# Reading a Nanobody Interface on TfoX, One Candidate at a Time

The target is the competence protein TfoX from an unclassified Treponema; the stretch used here may be one domain of it: MTSVRDLANIGSVVAAELESVGIETAEELRALGSVRAGIVLKANHFHVCASKLYGLEGAIRGVRWHDIPEDERRRLRRELEGFGGDSQG

The binder is a nanobody, numbered sequentially along the chain shown, and its starting sequence is: QVQLVESGGGLVRTGGSLRLSCAASGSTSPYKRFKWYRQAPGLQREWIATINRGPINLYASSVEGRFTGSRENEETVYLYLNNLEPEDTAVYYCEVTLEDTGETYWGQGTQVTVSS

Predicted complex (target, then binder):
Amino acid sequence: MTSVRDLANIGSVVAAELESVGIETAEELRALGSVRAGIVLKANHFHVCASKLYGLEGAIRGVRWHDIPEDERRRLRRELEGFGGDSQG
Amino acid sequence: QVQLVESGGGLVRTGGSLRLSCAASGSTSPYKRFKWYRQAPGLQREWIATINRGPINLYASSVEGRFTGSRENEETVYLYLNNLEPEDTAVYYCEVTLEDTGETYWGQGTQVTVSS
């Protein structure tokens, strides 16, 4: 199993956040999906900006997040907003 | 020594439901989180659910909406399997993580078989 800490686009801060909510491996992140991972992070009071969401998706795809097409990036942001509100305390 | 025992597996028809349970024992430290995995014949073990201490559980997209995890108490969790399909046939495993050490332990697995 490959740790989320070993994924491109995932820095140490984001890796720790993922681990703290139980997303520990690349397989788990891929099976959950970037949008659902973002929802879970927000529900656990972590800030999830657009670049963080794109980083999660880039890690899942194995590409740099800049290489994700703009229309797909926009779709990801809409999905995150559509599944739940931003939980900010 | 920490021990996990899964139970509740069995044979069901397509569309049926089962409740799996996982009971941990033998630790003096709290159990941080439980995870459910499954392994179908000839396939690699697949993560399907994480039951955290808090109210938010995680599910693989393949089972989202059909499987629901819950925590009965500190040592026991359930996984409710609904709308089962033949593709859900697998041995289901539970894993627990200890809070103080980060060590993980696995159960022996429980067989779920879904027939047409």
């Amino acid at each position: 199993m490959t740790s989320v800490r070993d994924l491109a686009n995932i820095g140490s801060v984001v890796a720790a956040e993922l681990e703290s909510v139980g997303i520990e491996t690349a397989e788990e992140l891929r099976a959950l999906g970037s949008v659902r991972a973002g929802i879970v992070l927000k529900a656990n009071h972590f800030h999830v900006c657009a670049s963080k969401l794109y980083g999660l998706e880039g890690a899942i795809r194995g590409v740099r997040w800049h290489d994700i097409p703009e229309d797909e990036r926009r779709r990801l942001r809409r999905e995150l907003e559509g599944f739940g509100g931003d939980s900010q305390g | 020594q920490v021990q996990l025992v899964e139970s509740g597996g069995g044979l069901v028809r397509t569309g049926g439901s089962l409740r799996l349970s996982c009971a941990a024992s033998g630790s003096t430290s709290p159990y941080k989180r439980f995870k459910w995995y499954r392994q179908a014949p000839g396939l690699q073990r697949e993560w399907i659910a994480t039951i955290n201490r808090g109210p938010i559980n995680l599910y693989a997209s393949s089972v989202e909406g059909r499987f629901t995890g819950s925590r009965e108490n500190e040592e026991t969790v359930y996984l409710y399997l609904n709308n089962l399909e033949p593709e859900d046939t697998a041995v289901y495993y539970c894993e627990v993580t200890l809070e103080d050490t980060g060590e993980t332990y696995w159960g022996q697995g429980t067989q779920v078989t879904v027939s047409s």

Every structure and every outcome below is computed, not measured: likely, but unverified, predictions from a structural model.

## 1. R33G/T50L

What happens to binding of the target when the binder carries R33G in CDR1 and T50L in CDR2?

Prediction: Binding probably deteriorates, and by a wide margin. The starting design remains the best design so far.

Before the change, the binder's R33 side chain hydrogen-bonds to the backbone of the target's E19 and rests against G22, while T50 makes only slight contact with G22. With both replacements in place, the model finds no dependable placement on the target, so there are no new contacts to read. A plausible reason is that glycine has no side chain with which to replace arginine's hydrogen bond. The share owed to T50L cannot be separated.

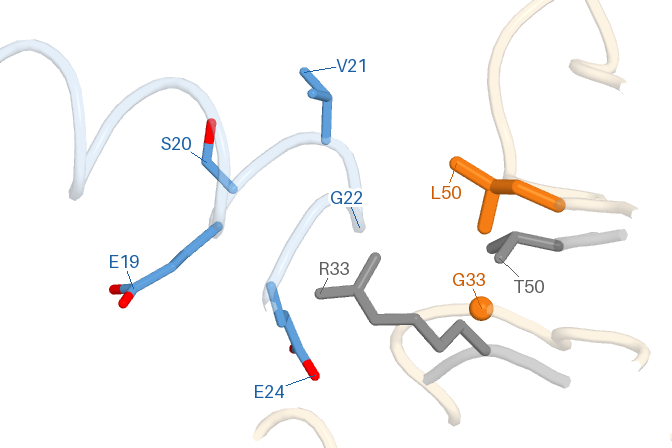
Close-up of R33G/T50L near target residues E19, S20, V21, G22 and E24, with the old side chains in gray, the new ones in orange and the target in blue. Dashes in these pictures mark polar contacts in a single prediction; the text follows the consensus of the predictions, so the two can differ.

## 2. I56V/L58I

Is the I56V/L58I variant, with both replacements in CDR2, a poorer binder of the target than the best design so far?

Prediction: Yes, a poorer binder. The starting design is kept.

In the starting design, I56 packs against the target's V40 and A43, and L58 against G22 and V40. After the change, V56 reaches only A43, while I58 holds on to V40 but exchanges G22 for I23. The interface stays greasy but is rearranged. Valine is smaller than isoleucine, which probably explains the lost V40 contact at position 56; which replacement costs more is not known.

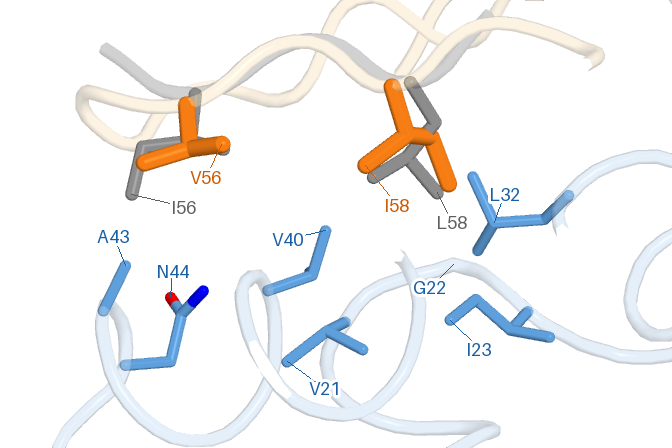
Close-up of I56V/L58I with target residues V21, G22, I23, L32, V40, A43 and N44.

## 3. K35S/Y59I

Is binding to the target enhanced by the K35S/Y59I variant, which changes one residue in CDR1 and one in CDR2?

Prediction: No, it is strongly diminished. The starting design still leads.

The binder's K35 begins with salt bridges to two acidic target residues, E24 and E28. Y59 contributes little, just grazing L32. The candidate loses any reliable predicted pose. Serine is short and uncharged, so it cannot form those salt bridges, and that is the likelier source of trouble. Still, the two replacements arrive together, and Y59I may add to the damage.

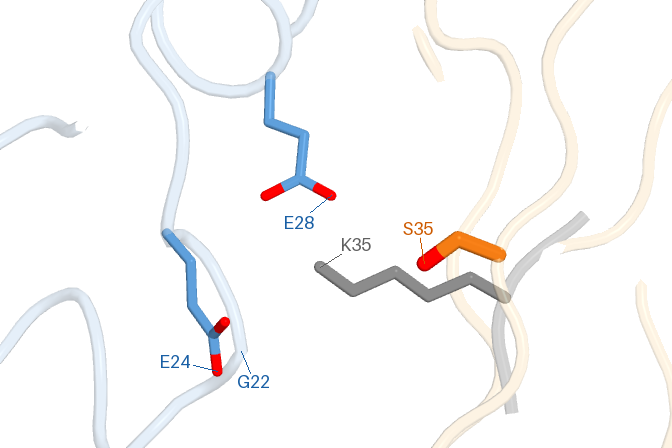
Close-up of K35S with target residues G22, E24 and E28.

## 4. L58S

Does L58S, a single replacement in CDR2, make this binder a better binder?

Prediction: No, a much worse one. The best design so far does not change.

L58 starts out packed against the target's G22 and V40. With serine there, the model can no longer place the binder with any confidence. Since nothing else is altered, the predicted loss belongs to this position. Serine is smaller and polar, so it probably makes a poor partner for a hydrophobic residue such as V40.

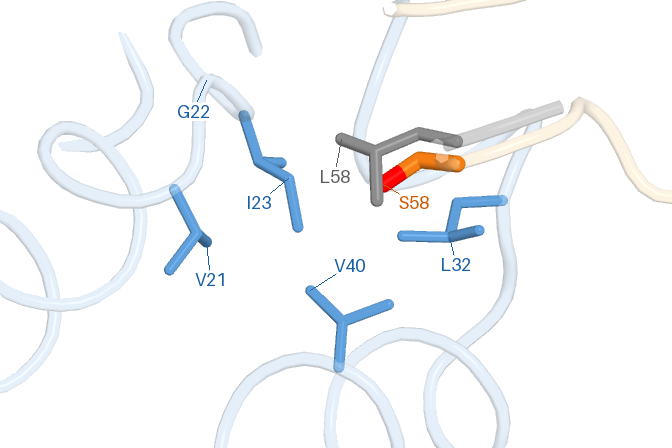
Close-up of L58S with target residues V21, G22, I23, L32 and V40.

## 5. L58V/Y59A

What happens to binding of the target when the binder carries L58V/Y59A, two neighboring replacements in CDR2?

Prediction: Binding probably deteriorates. The starting design stays in front.

L58 packs against the target's G22 and V40, and Y59 lightly touches L32. In the candidate, V58 keeps V40 and gains L32 but gives up G22. A59 forms a hydrogen bond to R36 through its own backbone, so the alanine side chain earns no credit for it. These gains do not rescue the candidate. Both new side chains are smaller than the old ones, which may leave the contact area less well filled, though the pair cannot be untangled.

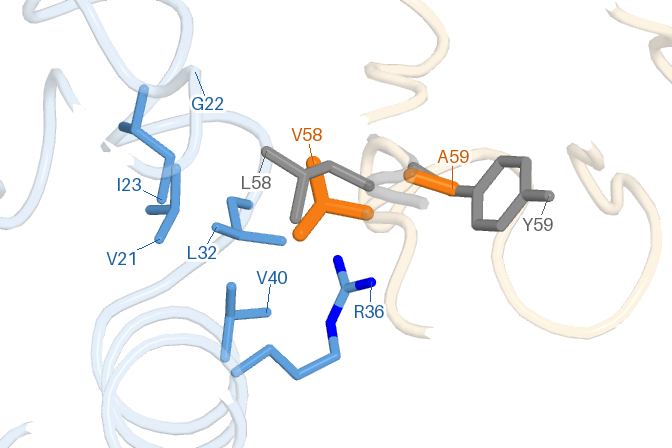
Close-up of L58V/Y59A with target residues V21, G22, I23, L32, R36 and V40.

## 6. K35R/L58V

Is the K35R/L58V variant, changed in CDR1 and CDR2, a poorer binder of the target than the best design so far?

Prediction: Yes, a poorer binder. The starting design is retained.

R35 preserves both salt bridges, to the target's E24 and E28, as expected of another positively charged side chain. Elsewhere the binder settles into a shifted pose. Position 58 leaves G22 and V40 for E28, A31 and L32, and T50 gains a hydrogen bond to E28. In exchange, N52 loses its hydrogen bond to the backbone of V21, I56 loses its packing on A43, and S61 loses a backbone-to-backbone hydrogen bond with A31. Those losses probably outweigh the gains, but the model does not show which replacement causes the shift.

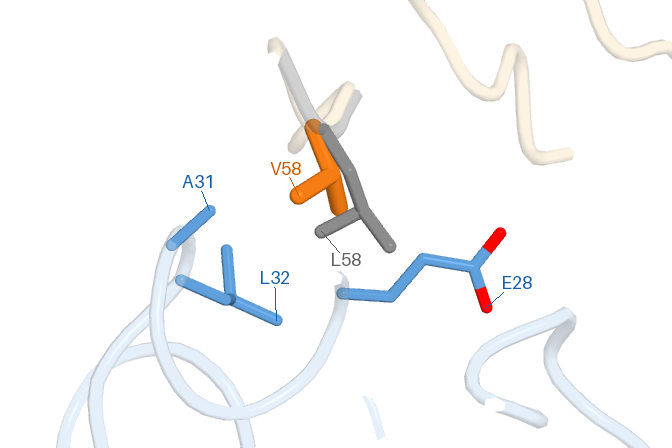
Close-up of L58V, with the old binder laid onto the new pose, beside target residues E28, A31 and L32.

## 7. P55L/Y59F

Is binding to the target enhanced by the P55L/Y59F variant, with both replacements in CDR2?

Prediction: Yes, enhanced. This candidate becomes the best design so far, and both replacements are carried forward.

P55 has no lasting contact with the target, whereas L55 packs against V21. F59, like the tyrosine before it, only brushes L32. The new hydrophobic contact between leucine and valine is a reasonable explanation for the gain. Even so, Y59F comes along with it, and its own effect could be helpful, neutral or slightly harmful.

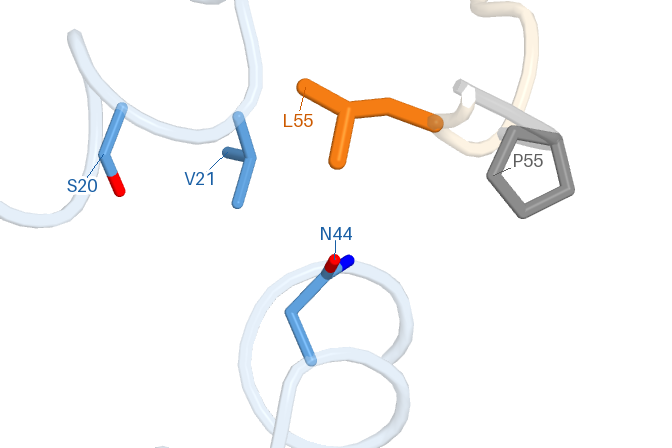
Close-up of P55L, with the old binder laid onto the new pose, beside target residues S20, V21 and N44.

## 8. R33E/K35N

Does R33E/K35N, a pair of replacements in CDR1, make this binder a better binder?

Prediction: No, a far worse one. The design carrying L55 and F59 remains the best so far.

In that design, R33 forms a salt bridge with the target's E24, and K35 bridges both E24 and E28. The candidate has no trustworthy pose. Glutamate puts a negative charge where a positive one faced an acidic residue, and asparagine carries no charge at all. Losing that attraction probably accounts for much of the predicted drop, though the two contributions stay mixed.

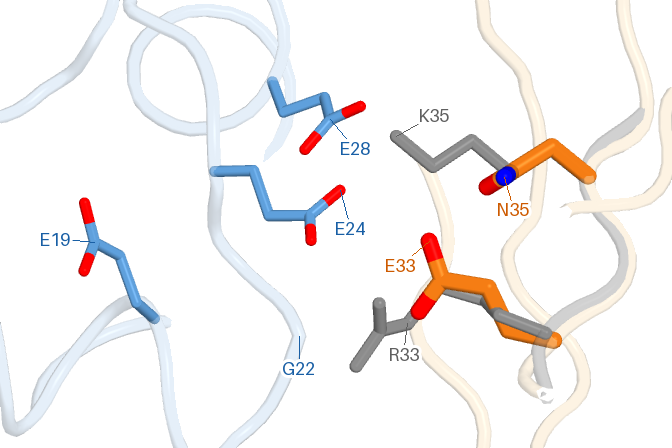
Close-up of R33E/K35N, with the variant laid onto the earlier design's pose, beside target residues E19, G22, E24 and E28.

## 9. I56K/L58T

What happens to binding of the target when the binder carries I56K/L58T in CDR2?

Prediction: Binding probably deteriorates severely. The best design so far is unchanged.

I56 now has only light contact with the target's A43 and N44, while L58 is well packed against G22, I23 and V40. Once both are replaced, no convincing placement survives. Lysine brings a charge and threonine a smaller, more polar side chain, neither of which suits the hydrophobic surroundings of I23 and V40. That is an inference about the pair, not a verdict on either one.

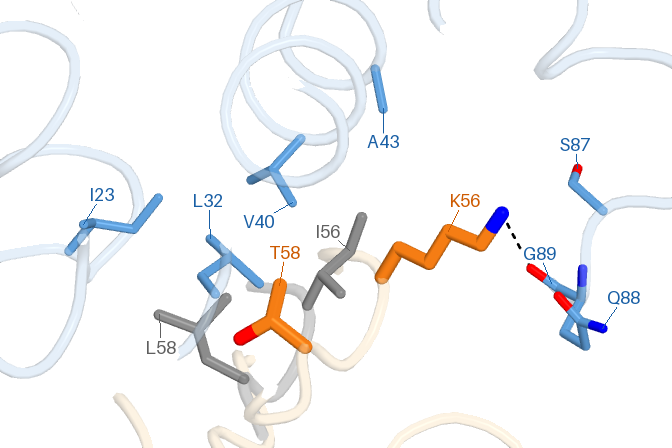
Close-up of I56K/L58T with target residues I23, L32, V40, A43, S87, Q88 and G89.

## 10. R33N/T50E

Is the R33N/T50E variant, changed in CDR1 and CDR2, a poorer binder of the target than the best design so far?

Prediction: Yes, a poorer binder. The best design so far holds its place.

R33 gives up its salt bridge with the target's E24, and N33 makes only faint contact there. E50 packs on G22, more than T50 managed, but it also sits close to E28, which has the same negative charge. A60 picks up packing on A31. The likely reason for the loss is electrostatic: one attraction disappears and one repulsion appears. How much each matters is unresolved.

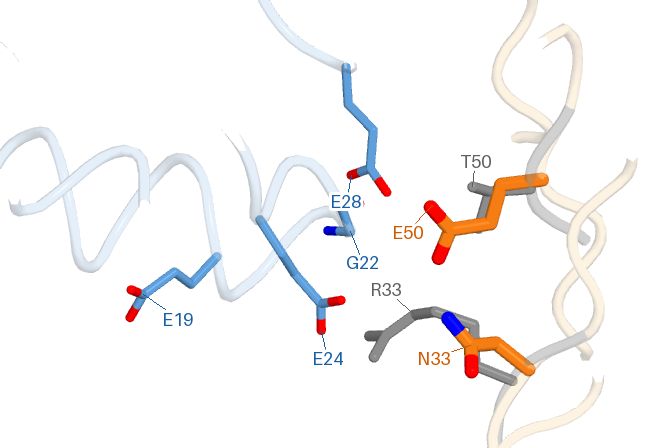
Close-up of R33N/T50E with target residues E19, G22, E24 and E28.

## 11. K35Y/N52Y

Is binding to the target enhanced by the K35Y/N52Y variant, which places tyrosine in both CDR1 and CDR2?

Prediction: No, it is greatly diminished. The best design so far is kept.

K35 bridges the target's E24 and E28, and the N52 side chain hydrogen-bonds to the backbone of V21. The doubly changed binder has no pose the model can stand behind. Tyrosine lacks lysine's positive charge and is much bulkier than asparagine, so both sites probably suffer, but the prediction covers only the combination.

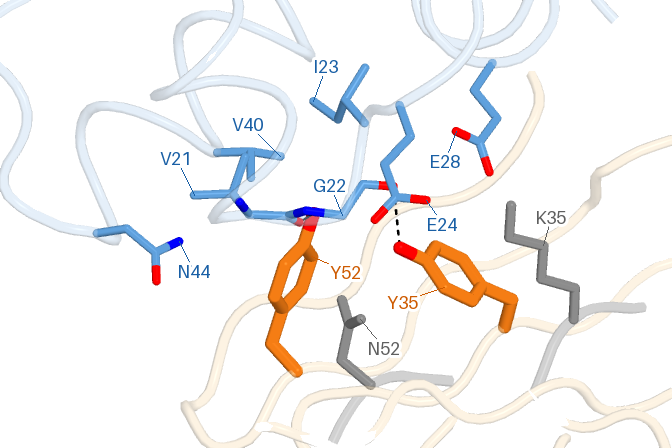
Close-up of K35Y/N52Y with target residues V21, G22, I23, E24, E28, V40 and N44.

## 12. L55G/L58I

Does L55G/L58I, a double replacement in CDR2, make this binder a better binder?

Prediction: No, a worse one. L55 and L58 both stay in the best design so far.

L55 packs against the target's V21, and G55 leaves that spot without a lasting contact. I58 keeps I23 and V40 and exchanges G22 for L32, so position 58 remains well occupied. The missing side chain at 55 is therefore a likely contributor, although the altered packing at 58 may matter too.

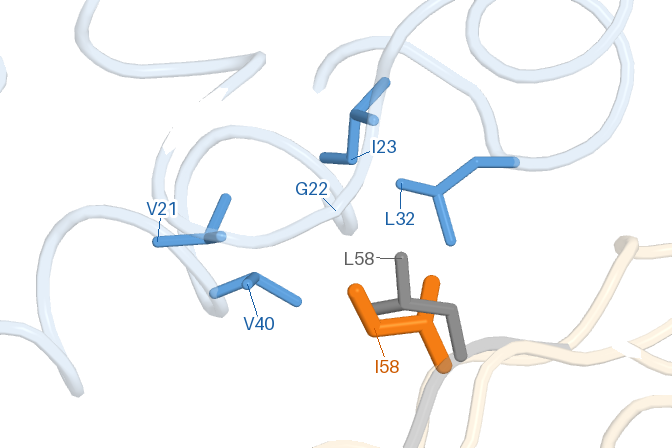
Close-up of L58I with target residues V21, G22, I23, L32 and V40.

## 13. L55I

What happens to binding of the target when the binder carries L55I in CDR2?

Prediction: Binding probably stays level. The candidate is not adopted, and L55 remains.

L55 packs on the target's V21; I55 does the same and adds N44. The extra contact brings no clear predicted benefit. Leucine and isoleucine are similar in size and equally greasy, which fits the idea that this spot asks for a hydrophobic side chain without being strict about its branching.

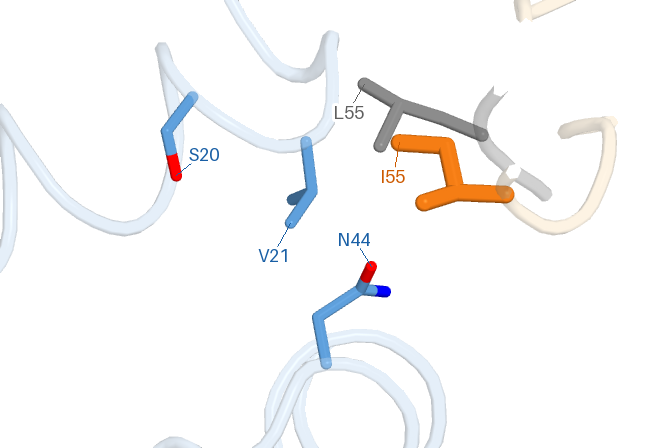
Close-up of L55I with target residues S20, V21 and N44.

## 14. R33F

Is the R33F variant, a single replacement in CDR1, a poorer binder of the target than the best design so far?

Prediction: Yes, a poorer binder. R33 stays.

The arginine's salt bridge with the target's E24 is gone. F33 packs against V21 and G22 instead, and L58 loses its contact with I23. Here the effect is isolated to one position: aromatic packing does not make up for what arginine supplies. The lost charge attraction is the probable reason.

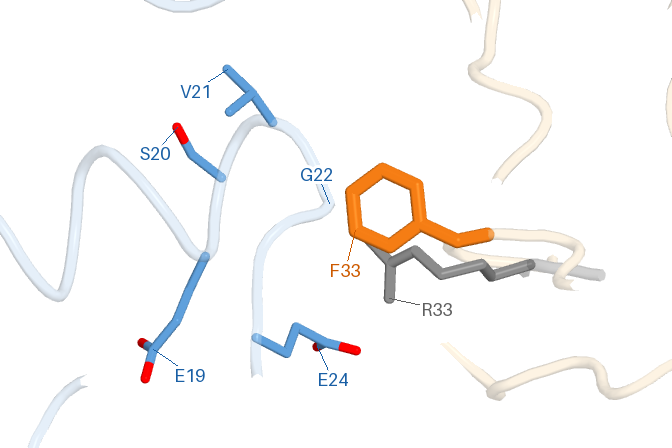
Close-up of R33F with target residues E19, S20, V21, G22 and E24.

## 15. R33P/E99R

Is binding to the target enhanced by the R33P/E99R variant, with one replacement in CDR1 and one in CDR3?

Prediction: No, it is sharply diminished. The best design so far is untouched.

R33 again loses its salt bridge with the target's E24, and P33 makes only weak contact with S20 and V21. E99 has no stable contact to begin with, and R99 merely skims S20. L58 also loses G22. Proline is uncharged and cannot replace the arginine's attraction to E24; the new arginine at 99 evidently does not compensate.

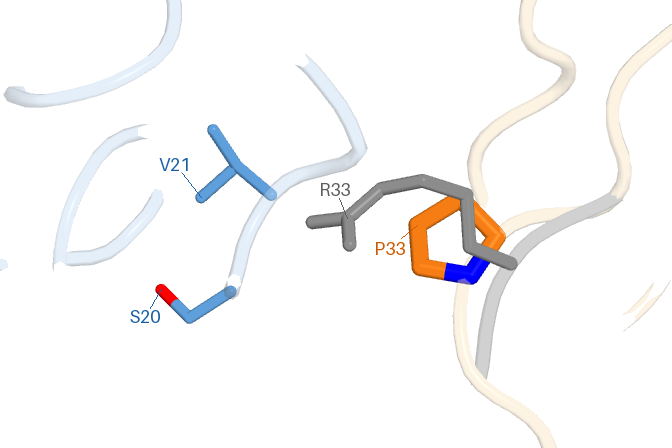
Close-up of R33P, with the old binder laid onto the new pose, beside target residues S20 and V21.

## 16. S29G/I56L

Does S29G/I56L, changed in CDR1 and CDR2, make this binder a better binder?

Prediction: Yes, it does. It becomes the best design so far, and G29 and L56 are carried forward.

I56 has only a loose hold on the target's A43 and N44, while L56 packs against V40 and A43. Position 29 has no lasting target contact with either serine or glycine. The firmer hydrophobic packing at 56 is the visible candidate for the improvement, but a contribution from S29G cannot be excluded.

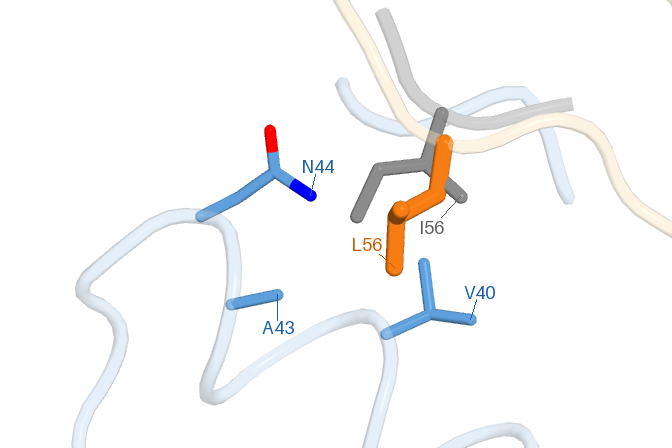
Close-up of I56L with target residues V40, A43 and N44.

## 17. K32F/R33S

What happens to binding of the target when the binder carries K32F/R33S, side by side in CDR1?

Prediction: Binding probably deteriorates drastically. The best design so far keeps K32 and R33.

Both residues form salt bridges with the target's E24. R33 also hydrogen-bonds to the backbone of E19 and S20 and packs on G22. The candidate is left without a credible pose. Phenylalanine and serine are both uncharged, so two attractions to E24 vanish together, a likely reason for the size of the drop.

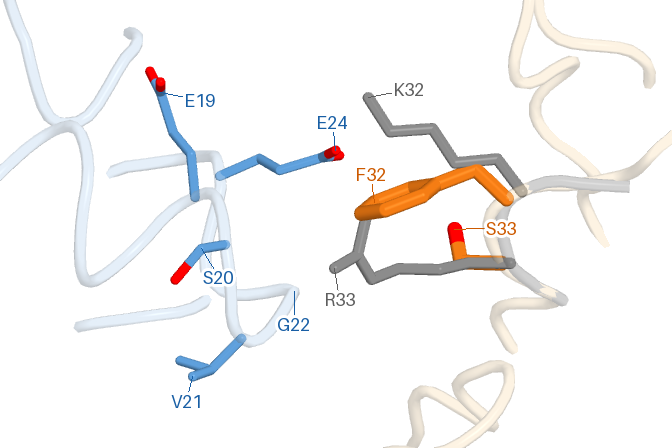
Close-up of K32F/R33S with target residues E19, S20, V21, G22 and E24.

## 18. L98P

Is the L98P variant, a single replacement in CDR3, a poorer binder of the target than the best design so far?

Prediction: No, it is a better binder. It takes over as the best design so far, and P98 is carried forward.

Neither L98 nor P98 has a lasting contact with the target. Meanwhile, K32 loses its salt bridge with E24 and L56 loses its packing on V40. The contacts therefore do not explain the gain, and if anything point the other way.

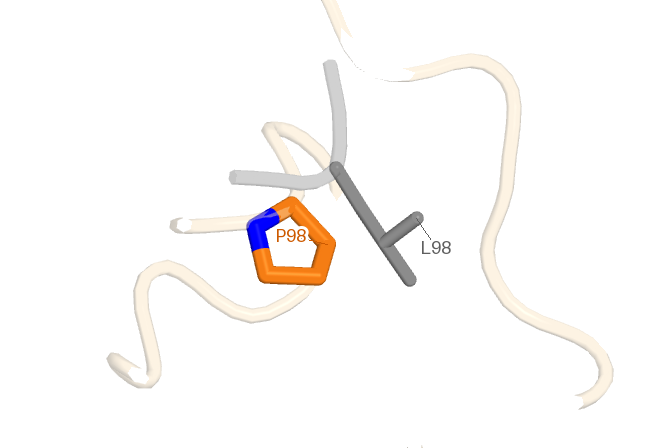
Close-up of L98P, where no target residue is near enough to be drawn.

## 19. R33Q/N52I

Is binding to the target enhanced by the R33Q/N52I variant, changed in CDR1 and CDR2?

Prediction: No, it is heavily diminished. The best design so far stands.

R33 starts with a hydrogen bond to the backbone of the target's E19, a salt bridge with E24 and packing on G22; Q33 keeps only the packing. N52 gives up its side-chain hydrogen bond to the backbone of V21, and I52 packs on I23 instead. The pose shifts: T50 gains a hydrogen bond to E28, and L58 trades G22 and V40 for A31 and L32. W47 loses its backbone hydrogen bond to E27. The uncharged glutamine and nonpolar isoleucine probably cannot replace the lost polar interactions, though their separate costs are unknown.

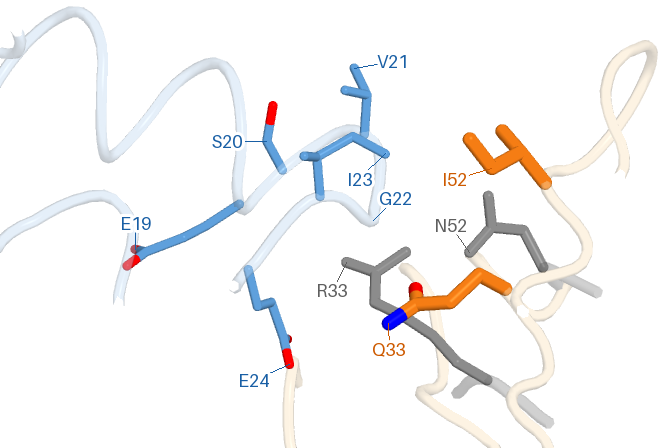
Close-up of R33Q/N52I with target residues E19, S20, V21, G22, I23 and E24.

## The final design

The overall best is the L98P candidate, which carries S29G, P55L, I56L, Y59F and L98P together and is predicted to bind far better than the starting design: QVQLVESGGGLVRTGGSLRLSCAASGSTGPYKRFKWYRQAPGLQREWIATINRGLLNLFASSVEGRFTGSRENEETVYLYLNNLEPEDTAVYYCEVTPEDTGETYWGQGTQVTVSS

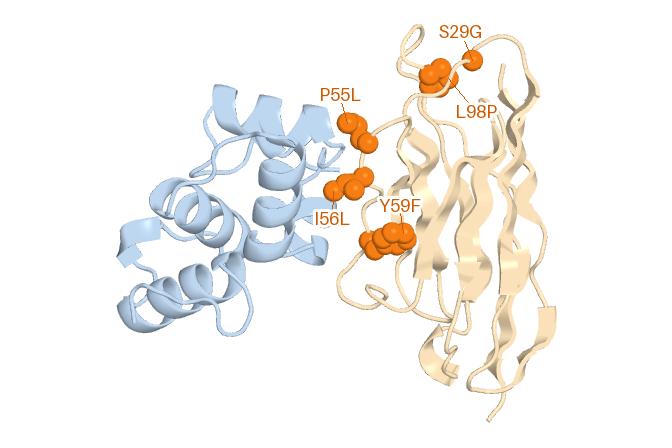
The whole final complex, with the target in pale blue, the binder in pale orange and the side chains that differ from the start shown as orange spheres.

## What this target wants from a binder

The predictions favor a positively charged CDR1 facing the target's acidic E24 and E28. Arginine at 33 is the firmest case: glycine, glutamate, asparagine, phenylalanine, proline, serine and glutamine all appear in losing candidates, and phenylalanine loses by itself. At 35, lysine is the safe choice. Serine, asparagine and tyrosine accompany large predicted losses; arginine keeps the salt bridges, but is tested only alongside L58V in a losing pair. K32 is less certain, since its salt bridge disappears in the final design without preventing a gain.

CDR2 calls for greasy side chains against G22, I23, V40 and V21. Leucine at 58 is the best supported, because serine alone is severely damaging and valine, isoleucine and threonine occur only in losing pairs. At 55, leucine and isoleucine look equivalent, while glycine belongs to a losing pair. Leucine at 56 arrives with a gain; valine and lysine there arrive with losses. Phenylalanine at 59 is acceptable in a winning pair, but its own value is unproven.

Asparagine at 52 is worth keeping for its hydrogen bond to the backbone of V21, as tyrosine and isoleucine both feature in large losses. At 50, a negative charge near E28 looks unwise, though it too is tested only in a pair. W47, S61 and E64 make steady contacts in the final design but are never replaced, so their importance is presumed, not tested.

What to avoid, then, is negative or uncharged side chains at 33, loss of positive charge at 35, and small polar ones at 58. Finally, proline at 98 is a reminder that a predicted gain can come from a position that never touches the target, for reasons the contacts do not reveal.